Side-chain swaps in a minibinder against a stress responsive barrel protein

The target was a stress responsive alpha-beta barrel domain protein from Candidatus Roizmanbacteria: MARWRSGNADVCKTSTAGVRFPHAPPSMIVHLALYKWKKTANKEEVNRIVKKIKLLKNRIEGIKDIKAGENFSKYNLGYSHAFVVFAEDKKSLEKYKNNKTHKEIAIKIERIEEESLGFDFED

The starting design was a 78-residue minibinder: QEELEEELEEDLEFFLLLEADGNLFQIDEEEIKEIIEDYEEEKKQETNPEIRKLYKKIIEVAERILKKIREQKEEEEQ

This is the structural model for those sequences.
Amino acid sequence: MARWRSGNADVCKTSTAGVRFPHAPPSMIVHLALYKWKKTANKEEVNRIVKKIKLLKNRIEGIKDIKAGENFSKYNLGYSHAFVVFAEDKKSLEKYKNNKTHKEIAIKIERIEEESLGFDFED
Amino acid sequence: QEELEEELEEDLEFFLLLEADGNLFQIDEEEIKEIIEDYEEEKKQETNPEIRKLYKKIIEVAERILKKIREQKEEEEQ
Repeated sequence: MARWRSGNADVCKTSTAGVRFPHAPPSMIVHLALYKWKKTANKEEVNRIVKKIKLLKNRIEGIKDIKAGENFSKYNLGYSHAFVVFAEDKKSLEKYKNNKTHKEIAIKIERIEEESLGFDFED
Repeated sequence: QEELEEELEEDLEFFLLLEADGNLFQIDEEEIKEIIEDYEEEKKQETNPEIRKLYKKIIEVAERILKKIREQKEEEEQ
């Protein structure tokens, strides 16, 4: 039940009464996507997708980095790849999601994915 | 074959856009080298001349990107 609460208190003053929020630190948005590919998916196509997604960090303002890789965990439930996008803010993440090239890649992913899991958080 | 041809046309568009408006200072030279190597290997396995032509075009654009990255790094170091 505990939830994050934000407040407008300045950085020099905190309350011991409990639920006061510090100044928000510089935030970073972390966008995580996990993929399980169809058994028929072409491995070379998957590899090309991974490489092109990583290069989107060079085409989209406000994207700090994109990491992507193959899962080497034993207990992976068939999820073989993860993409992690580090964005300056939520607006930058929306620019990434709405980017024309990203949308074209997402269409390719939709055709070959079996399952996917997305998880966004602020750090 | 038709799906592969369409996919490679989209890849070509991607690299042309990256060349035209990408922030090349942030591109890792090794990433582009790996991409070129992968397309060269795929091209070597392909026998359809129209598809090989698309691979060749993609490789040519990626090589131009690599050249620009190297030129920009040399200018920055001066």

The site was mostly helical and rich in positive charge, with target Arg48, Lys51, Lys52, Lys57, Arg59 and Lys108 surrounding the nonpolar Leu55. The binder met it with its first two helices and the loop between them. None of these binders was made or tested, so all structures and outcomes were computed rather than measured. Each round applied swaps to the best binder so far, called the baseline.

Introduced into the starting binder in round 1, I35Q was a predicted setback for binding. Ile35, in helix 2, had rested against target Lys51, and the variant could not be placed reliably. A polar amide probably suited the lysine's hydrocarbon stem less well. Ile35 stayed.

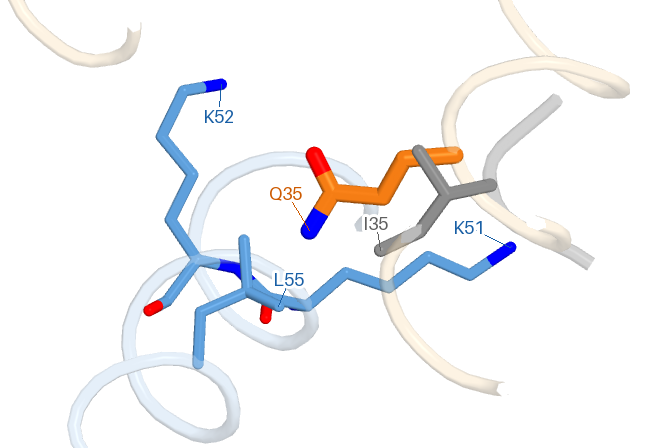
I35Q is shown near target Lys51, Lys52 and Leu55, with the old side chain gray, the new one orange and target residues blue. These views use one predicted model apiece and draw its polar contacts as dashes; the text goes by what most predictions agree on, which may be fewer bonds.

Judged against the baseline, F14Y with E34D conferred diminished predicted binding in round 2. Phe14, in helix 1, had lain against target Lys52, Leu55 and Thr101, while Glu34 in helix 2 only grazed target Lys51. No dependable complex emerged, and both swaps were dropped. Burying a hydroxyl may have been costly, but neither was tried alone.

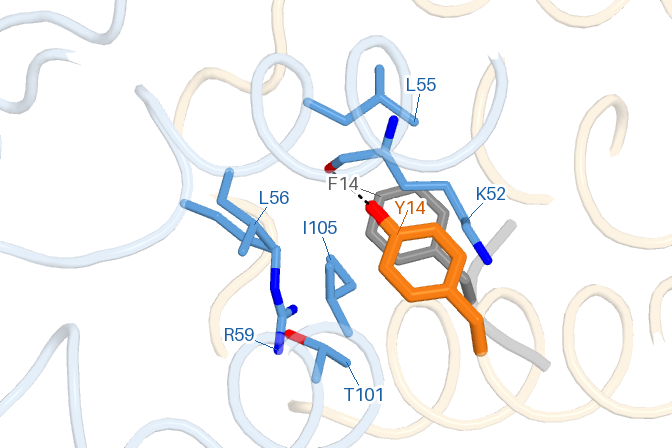
F14Y is shown with target Lys52, Leu55, Leu56 and Thr101.

Following E7D and D28E in round 3, the binder was predicted to bind far more strongly. In helix 1, the shorter Asp7 kept the salt bridge to target Arg48, added one to Lys108 and stopped pressing against the like-charged Glu45, though it remained nearby. Binder Phe14 gained target Leu56, while binder Asp11 lost its bridge to Arg48. Loop position 28 made no lasting contact either way, so Asp7 seemed the likelier cause. Both swaps entered the baseline.

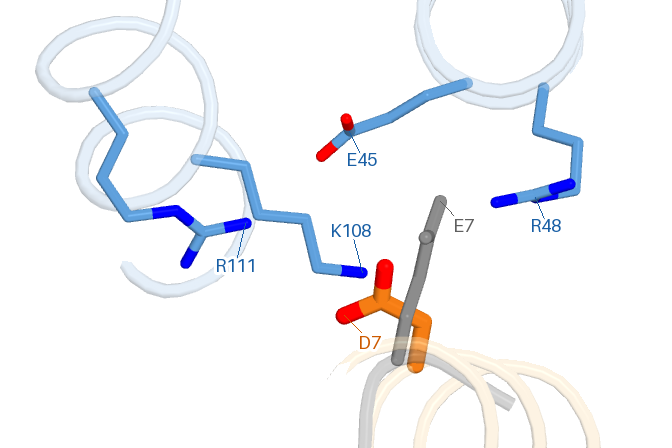
E7D is shown with target Glu45, Arg48, Lys108 and Arg111.

For the L18Q variant of round 4, the modelled interface bound far worse. Leu18, in helix 1, had leaned on target Arg59, and with glutamine the binder found no clear placement. Even beside a charged residue, this position apparently needed nonpolar packing. Leu18 was retained.

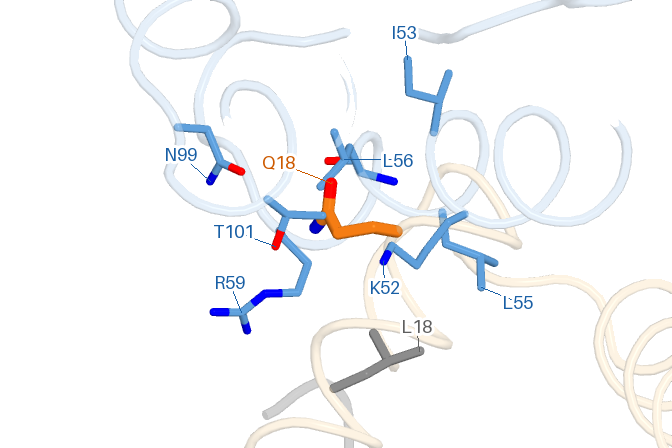
L18Q is overlaid on the earlier pose, near target Leu55, Leu56 and Arg59.

Carrying D21E, F25K and E31I in round 5, the binder was expected to attach less firmly. In the loop, Glu21 preserved the salt bridge to target Arg59, and Lys25 lost a faint contact with Asn58. In helix 2, Ile31 traded a bridge to target Lys57 for packing against Lys54 and Leu55. That trade may have hurt, as may binder Phe14's loss of target Leu56 and Arg59. The baseline stood.

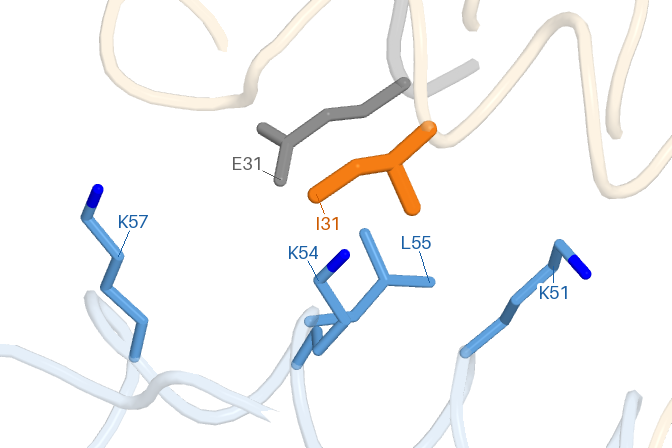
E31I is shown with target Lys54, Leu55 and Lys57.

What E13I, L18W and Q26V did to predicted binding in round 6 was weaken it greatly. Glu13 in helix 1 had paired with target Lys100, Leu18 had met Arg59, and loop residue Gln26 had skimmed the surface around Lys57. The variant had no trustworthy pose and was discarded. A lost charge pair and an oversized tryptophan were both plausible causes.

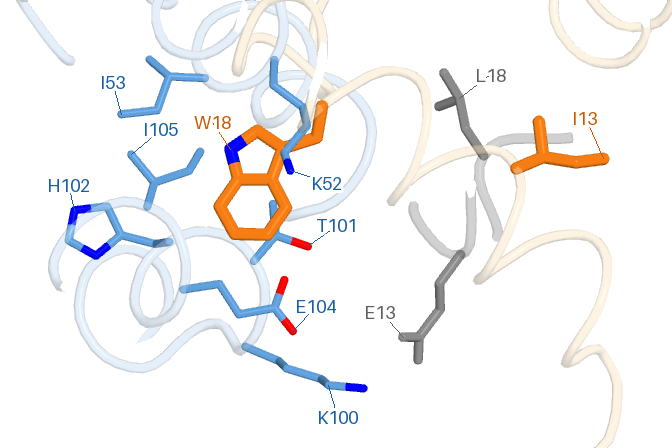
L18W and E13I are overlaid on the earlier pose, near target Lys52, Lys100, Thr101 and Glu104.

Introduced alone in round 7, E31R was a large predicted setback. Glu31 had formed a salt bridge with target Lys57, and arginine left the binder's position uncertain. The charge reversal presumably turned attraction into repulsion, so glutamate stayed.

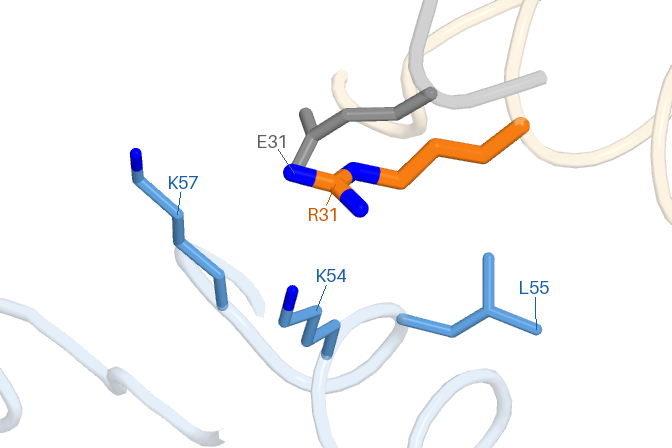
E31R is shown with target Lys54, Leu55 and Lys57.

Judged against the baseline, D7E, L18I and K67E conferred greatly diminished binding in the round 8 prediction. Glu7 gave up target Lys108 and pressed on Glu45 again, consistent with the shorter acid fitting better. Ile18 still met target Arg59, though its different branching could also have mattered, and position 67 in helix 3 stayed off the interface. None was kept.

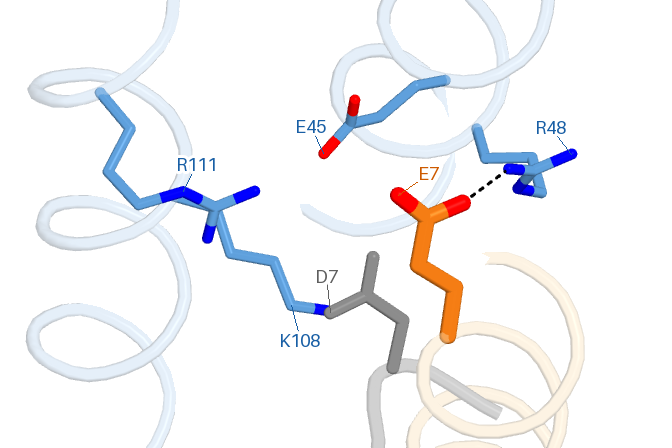
D7E is shown with target Glu45, Arg48, Lys108 and Arg111.

Following F15K in round 9, the binder was computed to bind far more weakly. Phe15, in helix 1, had only brushed target Leu55, yet the variant could not be positioned with confidence and was set aside. That light contact explained little. The ring may have supported the binder's fold, or the basic site may have repelled lysine.

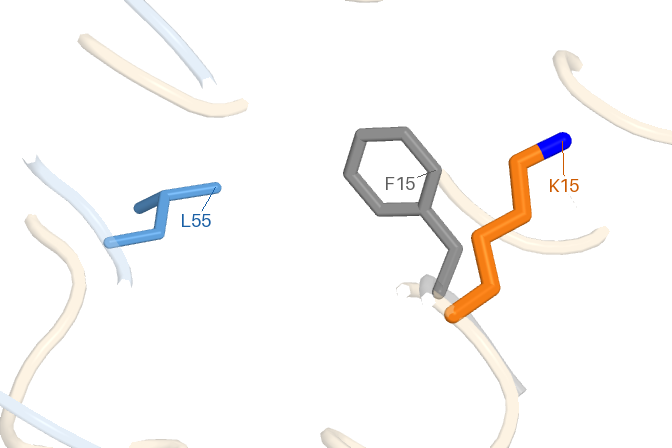
F15K is overlaid on the earlier pose beside target Leu55.

For the E3Q variant of round 10, the modelled interface bound better. Glu3, early in helix 1, had formed a salt bridge with target Arg111, which Gln3 scarcely reached. Elsewhere, binder Gln26 settled against target Lys57. These contacts did not clearly explain the gain, but E3Q joined the baseline.

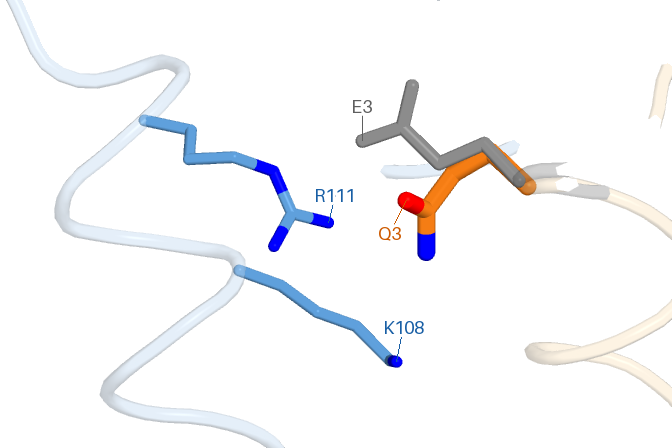
E3Q is shown with target Lys108 and Arg111.

Carrying F25K and R70E in round 11, the binder was predicted to attach about as firmly as before. Position 25 lost its marginal contact with target Asn58, and position 70 in helix 3 had no steady partner either way. Binder Asn23 gained a backbone hydrogen bond to Asn58, perhaps offsetting contacts lost by binder Asp7 and Phe14. The baseline was unchanged.

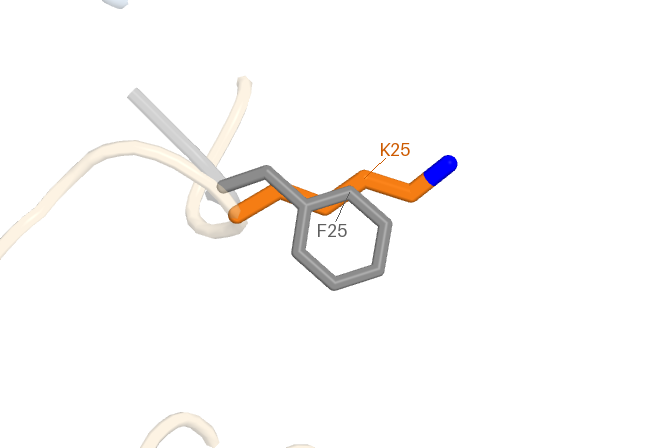
F25K is shown with no target residue close enough to draw.

What Q3E, F15Y and F25Y did in round 12 was weaken modelled binding sharply. The binder shifted, and none of the new side chains held a contact, whereas Phe15 had by now been resting on target Leu55. Binder Glu13 also lost its bridge to target Lys100. No single swap could be blamed, and the set was rejected.

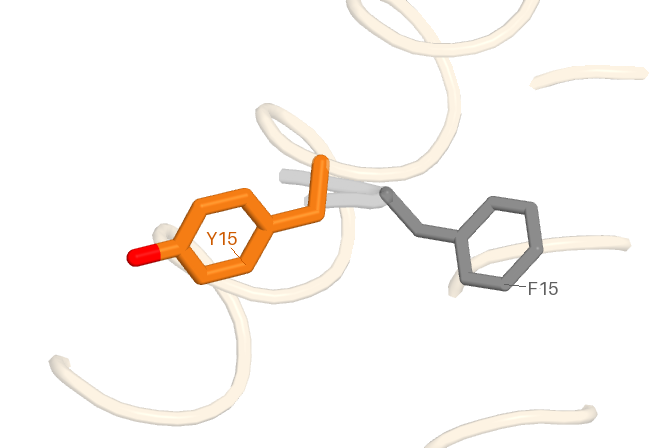
F15Y is shown with the old binder overlaid on the new pose and no target residue near enough to draw.

Introduced in round 13, L24Q was a large setback for predicted binding. Loop residue Leu24 had lightly touched target Asn58, and Gln24 held no contact. Hydrogen bonds from binder Asp21 and Asn23 to Asn58 were lost or rearranged, suggesting that leucine helped shape the loop. It was retained.

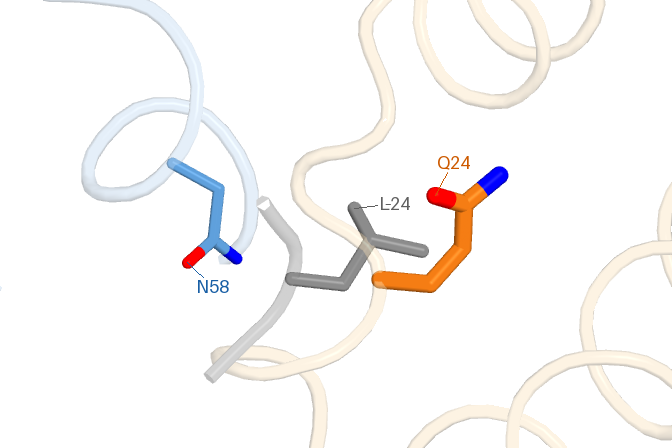
L24Q is shown with target Asn58.

Judged against the baseline, D11Y, E13W and I32Y conferred much poorer computed binding in round 14. Asp11 and Glu13 in helix 1 had bridged to target Lys52 and Lys100, and Ile32 in helix 2 had sat against Leu55. The variant gave no credible complex and was dropped. Removing acids while adding bulky rings probably spoiled charge pairing, fit or both.

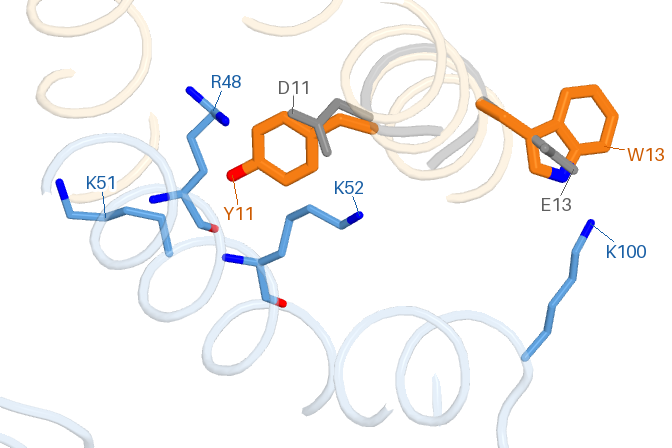
D11Y and E13W are overlaid on the earlier pose, near target Arg48, Lys51, Lys52 and Lys100.

Following E10F and I58T in round 15, the binder was expected to bind more weakly. Phe10, in helix 1, spread across target Lys52, Glu104, Ile105 and Lys108, but Glu10's salt bridge to Lys108 was gone, as was binder Glu13's to Lys100. Binder position 58, in helix 3, made no steady contact. Wider packing apparently did not repay the lost charge pairs, and neither swap was kept.

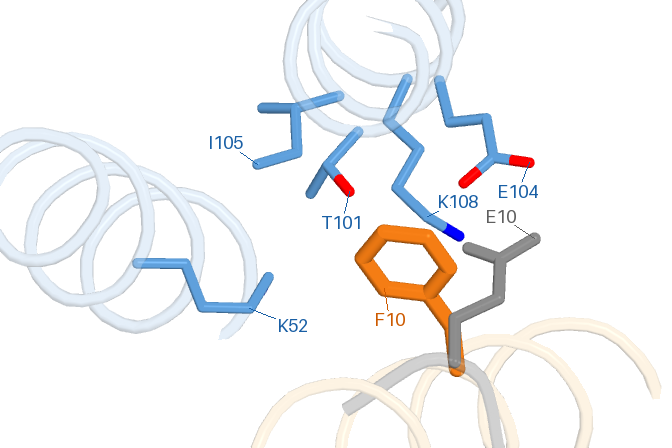
E10F is shown with target Lys52, Glu104, Ile105 and Lys108.

For the F15Y, A20K and I35V variant of round 16, the modelled interface bound better. Tyr15 kept target Leu55 and also reached Lys52. Val35 kept nonpolar contact with target Lys51 while releasing Leu55, and position 20 in helix 1 had no lasting partner before or after. Tyr15 may have helped, but it had also appeared in the much weaker round 12 variant, so any benefit seemed to depend on context. All three swaps were carried forward.

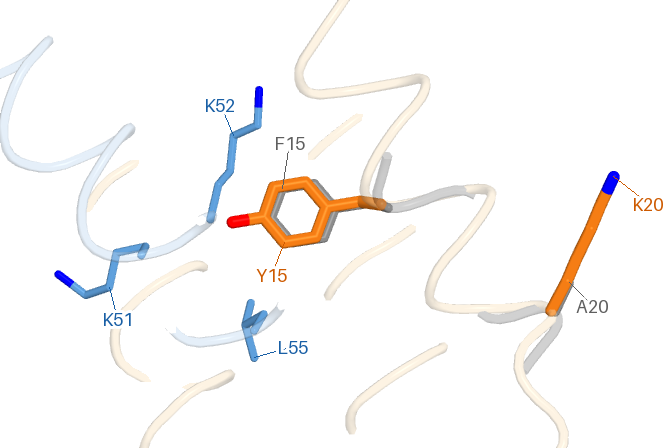
F15Y and A20K are shown with target Lys51, Lys52 and Leu55.

The best design combined E3Q, E7D, F15Y, A20K, D28E and I35V, and was predicted to bind far better than the start, with a confidently modelled interface: QEQLEEDLEEDLEFYLLLEKDGNLFQIEEEEIKEVIEDYEEEKKQETNPEIRKLYKKIIEVAERILKKIREQKEEEEQ

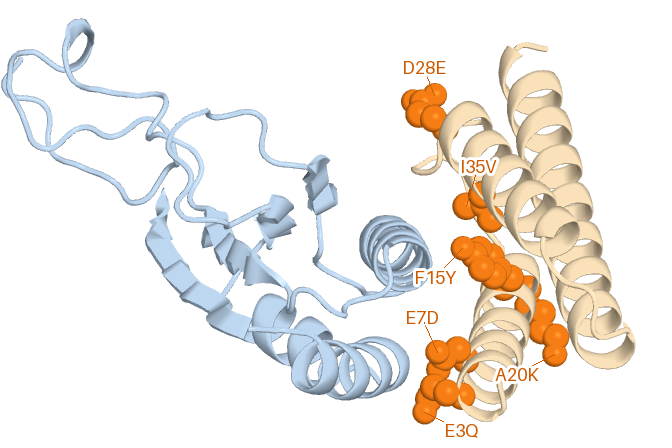
The whole final complex is shown with the target pale blue, the binder pale orange and the changed side chains as orange spheres.

The predictions favored a nonpolar center ringed by acids. At the center, binder Phe14, Tyr15, Leu18, Ile27 and Ile32 gathered around target Leu55, while Val35 and Tyr39 lay against target Lys51 and Arg48. Around them, binder Asp7 and Glu10 paired with target Lys108, Asp11 with Arg48 and Lys52, Glu13 with Lys100, Asp21 with Arg59, Glu31 with Lys57, Asp38 with Lys51, and Glu42 with Arg48. The binder's loop added hydrogen bonds to target Lys57 and Asn58.

The favored binders had a short acid at position 7, a neutral amide at 3, an aromatic ring at 15 and leucine at 18 and 24. The predictions argued against glutamine at 18, 24 or 35 and positive charge at 15 or 31. Less certainly, because those swaps came in groups, they also disfavored tyrosine at 14 or 32 and bulky nonpolar or aromatic side chains in place of the acids at 10, 11, 13 and 31.